Antibody substitutions against a Staphylococcus phosphoribosylglycinamide synthetase C domain

The antibody Fv covers one side of a helix and the neighbouring loops on its target, a phosphoribosylglycinamide synthetase C domain-containing protein from Staphylococcus. All structures and outcomes here come from computational prediction rather than measurement, and real binding may differ.

Target sequence: DDVVVGVMLASKGYPGSYAKGTKVAGFELNDTYFVSGLRKEDDAFVTSGGRVILALGKGATIEDAQKVAYNNVEKIKSDNLFYRHDIGNKALNK

Starting Fv: VH: QVQLVQSGAEVKKPGASVKVSCKASGYTFTSYNMHWVRQAPGQGLEWMGRIIPLTGITKYAPRLQDRVTMTRDTSTSTVYMELSSLRSEDTAVYYCASTNENDFYWGQGTTVTVSS VL: DVVMTQSPLSLPVTLGQPASISCKSSQSFLFGSSPYSINWFQQRPGQSPRRLIYQASKRDPGVPDRFSGSGSGTDFTLKISRVEAEDVGVYYCLQSTLHSLLFGQGTRLEIK

Structure prediction before any mutation:
């Protein structure tokens, strides 16, 4: 019943040099987003590592899970993160 | 080796629509985002929006969101940008641009002229 | 939203002399600098843009070493150490955000 796709958002430059302390917004602290390289400063979240936040999507198929995951990525606001655009493709036998 | 080849120039009247295509080759089409950027005569570059070819998910510039539609066909490695309700201010060269974290490729541009 | 502001917008330069172009970002979402999102493009007359610099200071393959980028915080600079005739064109800075591209207004470089 559950295929899960996770899209990791990382600091630009990772795994090389990268900035820390850049704002990330638009997500909720719930079971859709798993934070790793974020910390809270006052009323904002800022980056503290290379791998920053994982956006999850669940669905009946890999295609469904991909669409949900990338829709959840669209909700994130950031000037300094990147993510892979092809998560799940190998399983889809493109 | 990477190529983004766009459809040819268009002349349109105000109120019409235009659909520009951008065919990609020489790289894995679904591993990059595709952006559309336009440039009015003598003006700078204006971001119009982006489509994720893998999923078809789009994000549009707020200024254009009511008039622009981006689609793709993964079987032909082609993206499309359609702009409706054309105005003279939409006269521009329209570029597709394919990007990932490391790479940035531009199409050759498509001139769209909107004249009464 | 974040805005990229270039200066000067027009830059007449004598052949063989240096040129410097400034790009400043507004900071609606940032508390610090991120050079890793900053790119510089050259657009020669009648051509598509061509990337020169990415991550504020790294040259793309085939870009002559007379082009250099630097900067931190909200302030970034493109320098040409000795301008050649082929450098005529418009130069754009770009901030690549998570979902979009934010261009500066462009700087027109001309030989005087």
């Amino acid at each position: 019943d559950d295929v899960v796709v996770g899209v990791m958002l990382a600091s630009k430059g990772y795994p090389g040099s990268y900035a820390k302390g850049t704002k990330v917004a638009g997500f909720e602290l719930n079971d859709t987003y798993f934070v790793s390289g974020l910390r809270k400063e006052d009323d904002a979240f800022v980056t503290s590592g290379g791998r920053v936040i994982l956006a999850l999507g669940k669905g009946a198929t890999i295609e469904d899970a991909q669409k949900v995951a990338y829709n959840n990525v669209e909700k994130i606001k950031s000037d300094n993160l990147f993510y892979r655009h092809d998560i799940g493709n190998k399983a889809l036998n493109k | 080796q990477v190529q983004l080849v766009q459809s040819g120039a268009e002349v349109k009247k105000p109120g019409a629509s235009v659909k520009v295509s951008c065919k990609a080759s020489g790289y894995t089409f679904t591993s990059y985002n595709m952006h559309w950027v336009r440039q009015a005569p003598g003006q700078g570059l204006e971001w119009m929006g982006r489509i994720i070819p893998l999923t078809g998910i789009t994000k549009y510039a707020p200024r254009l969101q009511d008039r622009v539609t981006m689609t793709r066909d993964t079987s032909t490695s082609t993206v499309y940008m359609e702009l409706s309700s054309l105005r003279s201010e939409d006269t521009a060269v329209y570029y597709c641009a394919s990007t990932n974290e490391n790479d940035f490729y531009w199409g050759q541009g498509t001139t769209v002229t909107v004249s009464s | 939203d974040v805005v990229m502001t270039q200066s000067p917008l027009s830059l007449p330069v004598t052949l063989g002399q240096p040129a410097s172009i400034s790009c400043k970002s507004s900071q609606s979402f940032l508390f610090g600098s991120s050079p890793y999102s900053i790119n510089w493009f050259q657009q020669r007359p009648g051509q598509s843009p061509r990337r020169l610099i990415y991550q504020a200071s790294k040259r793309d393959p085939g870009v002559p070493d007379r082009f250099s980028g630097s900067g931190s915080g909200t302030d970034f600079t493109l320098k040409i150490s000795r301008v050649e005739a082929e450098d005529v064109g418009v130069y754009y800075c770009l901030q690549s955000t998570l979902h979009s591209l934010l261009f500066g207004q462009g700087t027109r470089l001309e030989i005087k």

Numbering runs sequentially along each chain, without an antibody convention. At the start, the heavy-chain loops lie over the target helix from Q66 to E74 and reach F82, H85, D86 and N89. The light-chain loops cover the target's K12 loop and the stretch from I76 to Y83.

1. The binder bearing heavy-chain R50K with light-chain Y36N and T97R is predicted to engage the target about as tightly as the starting design, which remains the running best. K50 keeps the salt bridge to target E74, and R97 adds one to target D79. N36 trades the tyrosine's broad packing for hydrogen bonds to the target backbone at K12 and S17. Gains and losses may cancel.

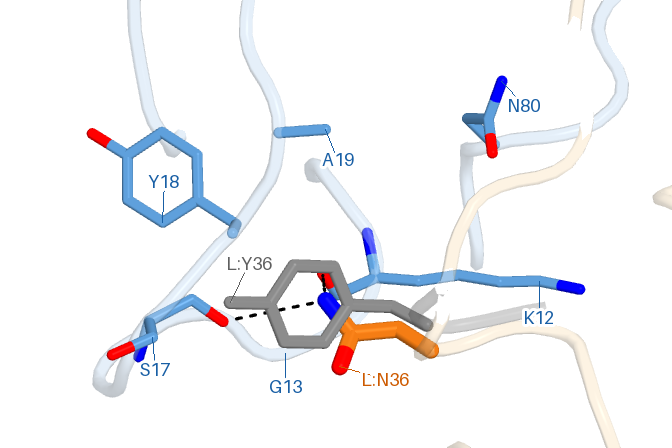
Light-chain Y36N, with the old side chain gray, the new one orange, and target residues including K12, S17 and Y18 blue. Throughout, dashed lines are the polar contacts of just the one model drawn; only those that persist from model to model count as bonds in the text.

2. After heavy-chain N33D and T55V with light-chain Y36N, the binder shows a large predicted gain in affinity over the running best. D33 keeps the hydrogen bond to target H85, and a carboxylate may be the better partner for that histidine. V55 swaps a hydroxyl for a methyl and extends its packing from target K67 and Y70 to Q66, while N36 bonds to the backbone of target K12. The credit cannot be divided, and all three are carried forward.

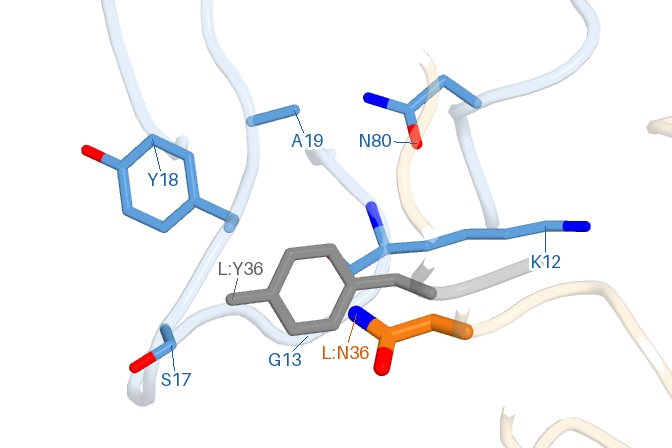
Light-chain Y36N beside target K12, G13, S17, Y18 and A19.

3. In the variant with heavy-chain S31G, I57K and E101G, the modelled interaction is weaker than that of the running best. The glycines give up a hydrogen bond to target D86 and most of the packing against target F82, and heavy-chain T30 loses its bond to target N89. K57 gains a hydrogen bond to target N71, apparently too little to compensate.

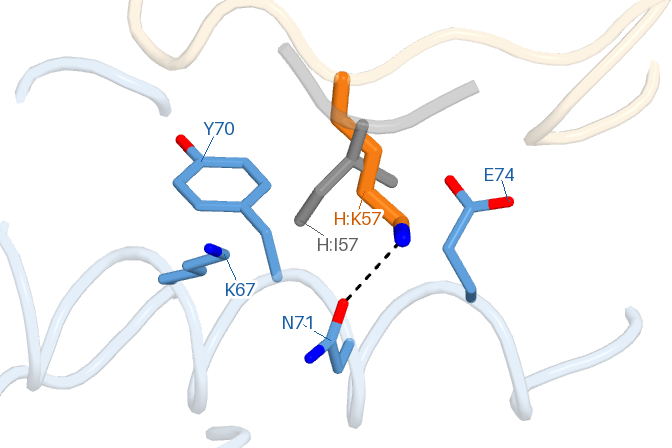
Heavy-chain I57K beside target K67, Y70, N71 and E74.

4. The binder bearing heavy-chain I57S and E101F with light-chain S33V is expected to hold the target far less tightly than the running best does. Isoleucine spans target Y70, N71 and E74, whereas the small serine reaches only E74. F101 still rests on target F82 and V33 finds no lasting partner, so lost cover on the helix is the likeliest cause.

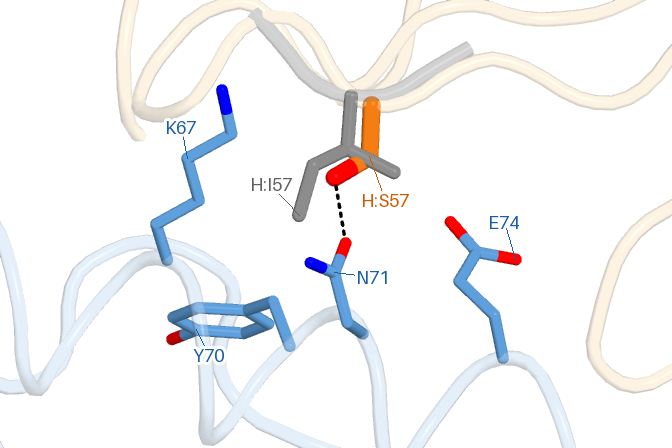
Heavy-chain I57S with target Y70, N71 and E74.

5. After light-chain F31L, S33P and S96T, computed affinity falls below that of the running best. The phenylalanine ring lies against target K23, while leucine only grazes A19 through T22. P33 brushes target N80, and T96 still hydrogen-bonds to target K12. Lost aromatic packing or a loop stiffened by proline could be responsible.

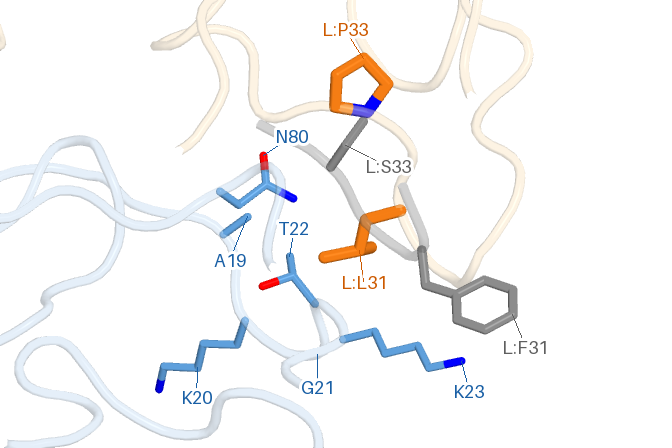
Light-chain F31L and S33P near target A19 through K23 and N80.

6. In the light-chain S33F and H99V variant, the predicted interaction is greatly weakened. In the running best, S33 has no stable contact, but H99 hydrogen-bonds to the target backbone at V73, E74 and I76, which a valine side chain cannot do. The variant cannot be placed reliably on the target, so this explanation is tentative.

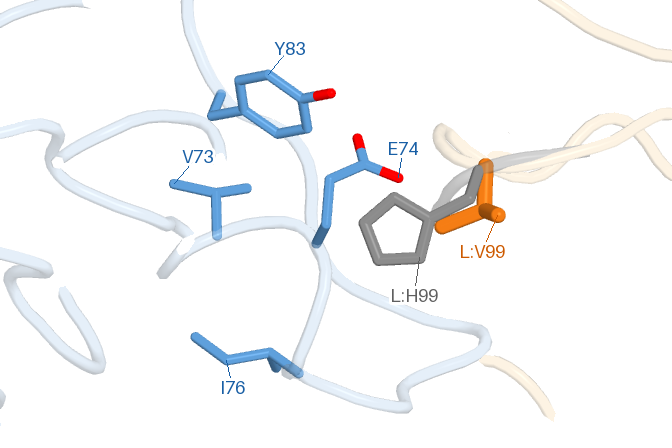
Light-chain H99V, laid onto the earlier design's pose, with target V73, E74, I76 and Y83.

7. The binder bearing light-chain T97R alone is predicted to engage the target more tightly than the running best does. Threonine hardly reaches the target, whereas the long, positive arginine forms a salt bridge with target D79. That seems to outweigh a lost backbone hydrogen bond between light-chain L98 and target S78. The different residues accompanying R97 in variant 1 may have masked this benefit. R97 is carried forward.

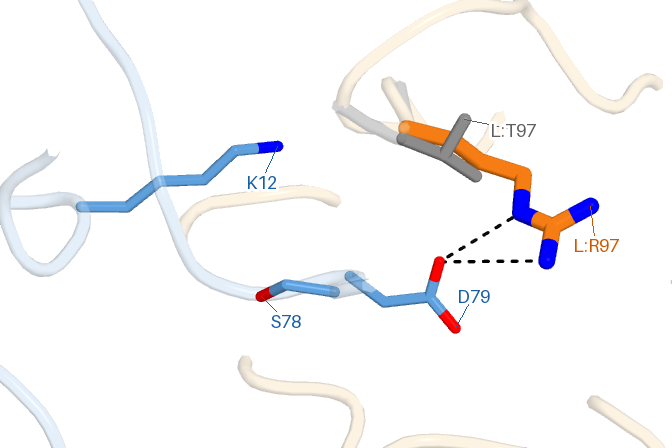
Light-chain T97R beside target K12, S78 and D79.

8. After heavy-chain D33P with light-chain S37R and R97Y, the binder shows a large loss in modelled affinity relative to the running best. Proline drops the hydrogen bond to target H85, and tyrosine replaces the salt bridge to target D79 with simple packing. R37 still touches target K12, now setting like charges together. The pose also shifts, and any of these changes could contribute.

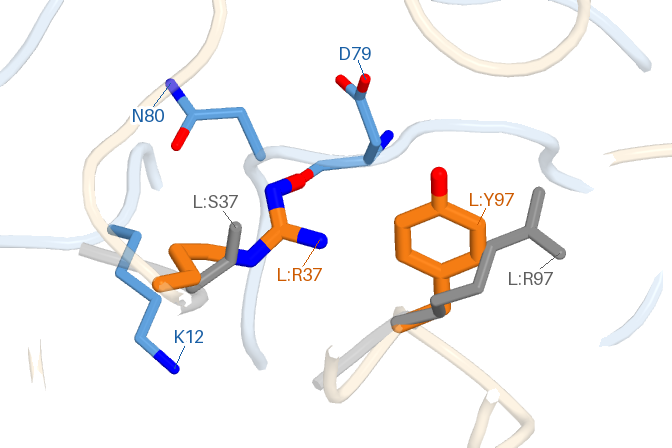
Light-chain S37R and R97Y with target K12, D79 and N80.

9. In the variant with heavy-chain T30Y and light-chain G32E, predicted binding is roughly preserved, and the running best stands. Y30 exchanges a hydrogen bond to target N89 for packing against N89 and K94, plausibly an even trade. G32 only skims target D79 and N80, and glutamate there makes no steady contact.

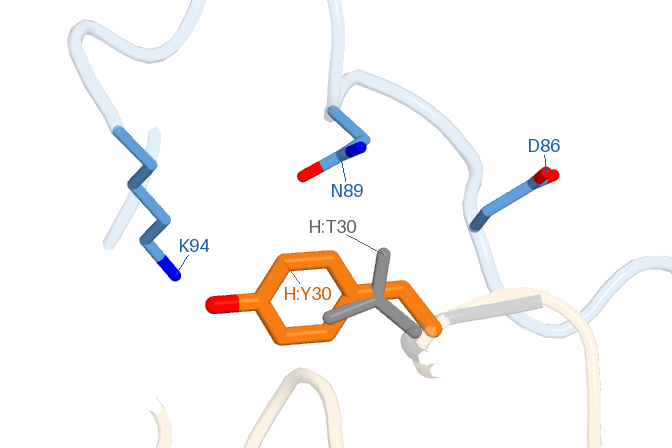
Heavy-chain T30Y near target D86, N89 and K94.

10. The binder bearing heavy-chain L54I with light-chain G32A and N36E is expected to bind less tightly than the running best. I54 keeps leucine's contacts with target Q66 and D86 and adds N89, while A32 stays peripheral. E36 loses the hydrogen bond to the backbone of target K12 and forms no salt bridge in return. That may be the cost, along with heavy-chain I52 leaving target H85.

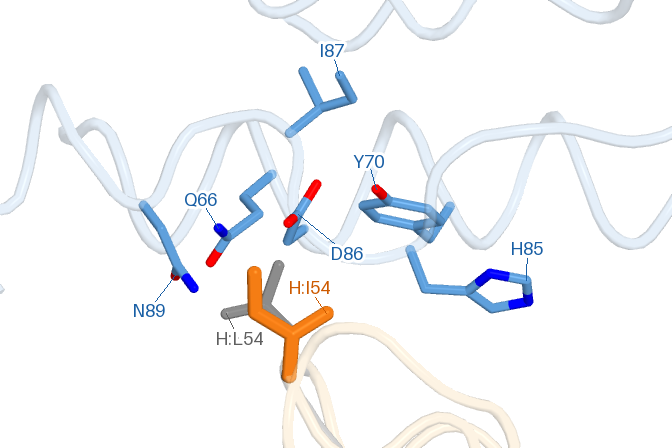
Heavy-chain L54I among target Q66, Y70, D86 and N89.

11. After heavy-chain R50H and light-chain L98Y, computed affinity drops far below that of the running best. Histidine reduces the salt bridge with target E74 to a hydrogen bond. Tyrosine occupies leucine's site among target L9, I76, L81 and Y83 and even adds backbone bonds, but its bulk may disturb its neighbours. Light-chain H99 loses its hold on target V73 and I76, and heavy-chain D33 its bond to target H85.

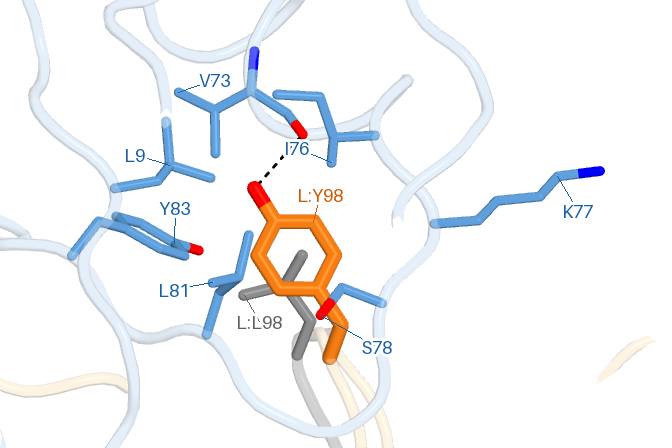
Light-chain L98Y among target L9, V73, I76, L81 and Y83.

12. In the heavy-chain S31G and I52K variant, the predicted interaction is stronger than that of the running best. Isoleucine simply leans on target H85, whereas lysine lays its long chain against target Y70 and Y83 and hydrogen-bonds to Y83 and H85. G31 gives up the bond to target D86, so K52 is the likelier source of the gain, though it is not tested alone. Both are carried forward.

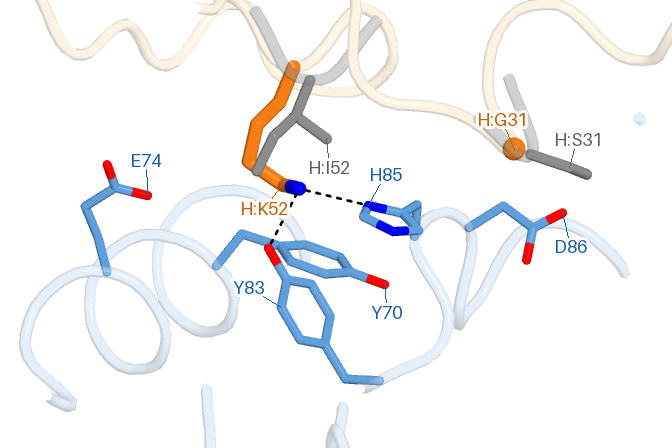
Heavy-chain I52K and S31G with target Y70, Y83, H85 and D86.

13. The binder bearing heavy-chain T30V and E101L with light-chain S37A is modelled to engage the target about as tightly as the running best, which stays. V30 loses the hydrogen bond to target N89, and A37 draws back from target K12. L101 packs against target F82 as glutamate does, suggesting that this contact needs no charge.

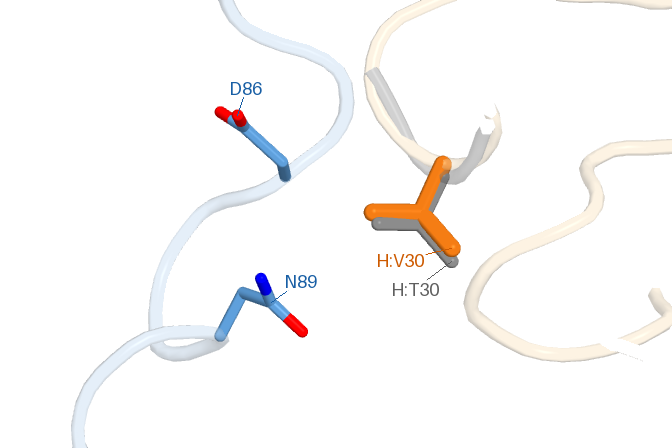
Heavy-chain T30V beside target D86 and N89.

14. After light-chain L30T, predicted affinity is about level with the running best, and the substitution is not kept. Both side chains merely brush target K23, which probably leaves little to gain or lose.

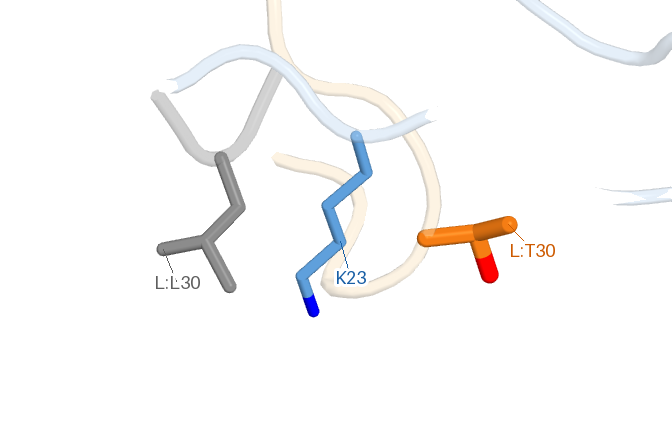
Light-chain L30T near target K23, with the old binder laid onto the new pose.

15. In the light-chain H99K variant, the computed interaction is weaker than that of the running best. Histidine bonds to the target backbone at V73, E74 and I76, while lysine holds only E74, and light-chain L98 loses its packing against target S78. The compact ring seems to fit this helix end better than a flexible amine does.

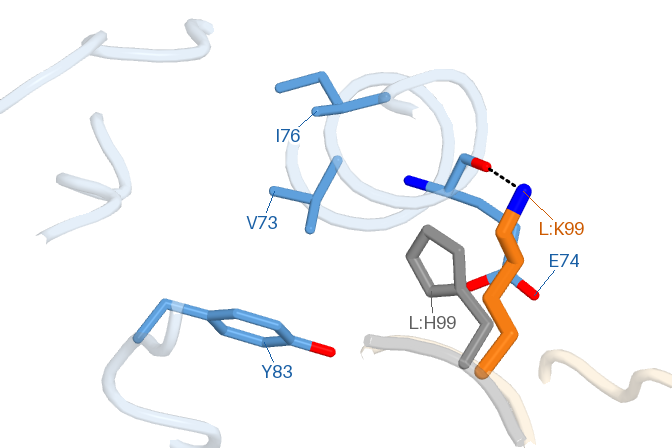
Light-chain H99K with target V73, E74, I76 and Y83.

16. The binder bearing heavy-chain D33W and R50Y with light-chain F29N is predicted to bind far less tightly than the running best. W33 loses the hydrogen bond to target H85, Y50 offers target E74 a hydrogen bond in place of a salt bridge, and N29 largely releases target D79. The pose shifts and heavy-chain K52 leaves target Y70 and Y83, perhaps crowded by the new rings.

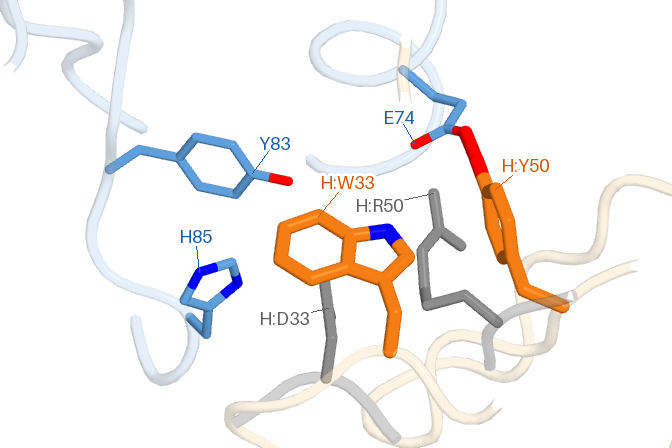
Heavy-chain D33W and R50Y beside target E74, Y83 and H85.

The best design overall is variant 12, predicted to bind far better than the start, with a confidently modelled interface. It carries heavy-chain S31G, N33D, I52K and T55V, and light-chain Y36N and T97R.

Final Fv: VH: QVQLVQSGAEVKKPGASVKVSCKASGYTFTGYDMHWVRQAPGQGLEWMGRIKPLVGITKYAPRLQDRVTMTRDTSTSTVYMELSSLRSEDTAVYYCASTNENDFYWGQGTTVTVSS VL: DVVMTQSPLSLPVTLGQPASISCKSSQSFLFGSSPNSINWFQQRPGQSPRRLIYQASKRDPGVPDRFSGSGSGTDFTLKISRVEAEDVGVYYCLQSRLHSLLFGQGTRLEIK

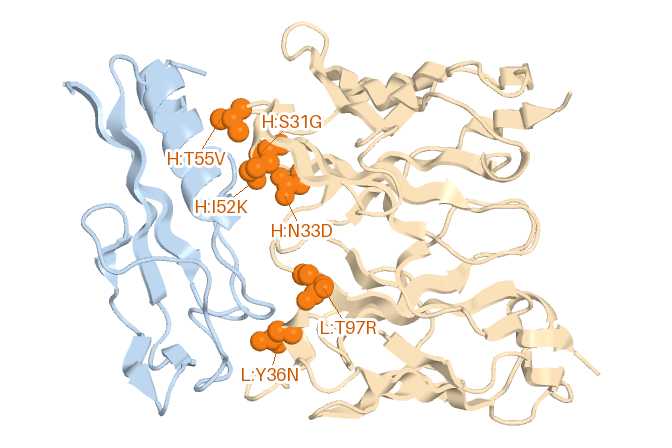
The final complex, with the target pale blue, the binder pale orange and side chains that differ from the start as orange spheres.

The predictions favor positive partners for two acidic target residues: light-chain R97 for D79, the one gain isolated by a single substitution, and arginine or possibly lysine at heavy-chain 50 for E74. They favor hydrophobic cover on the target helix from heavy-chain L54, V55 and I57, with light-chain H99 bonding to the backbone at its end and L98 filling the adjacent nonpolar site. Hydrogen bonds from heavy-chain D33 and K52 appear to suit target H85, as light-chain N36 suits the backbone of target K12, though these readings rest on combined substitutions.

Heavy-chain 30 and light-chain 30 tolerate change, and heavy-chain 101 accepts leucine against target F82. The predictions argue against replacing light-chain H99 and, less directly, against shrinking heavy-chain I57 or light-chain F31, removing either salt bridge, or putting large rings at heavy-chain 33 and 50 or light-chain 98.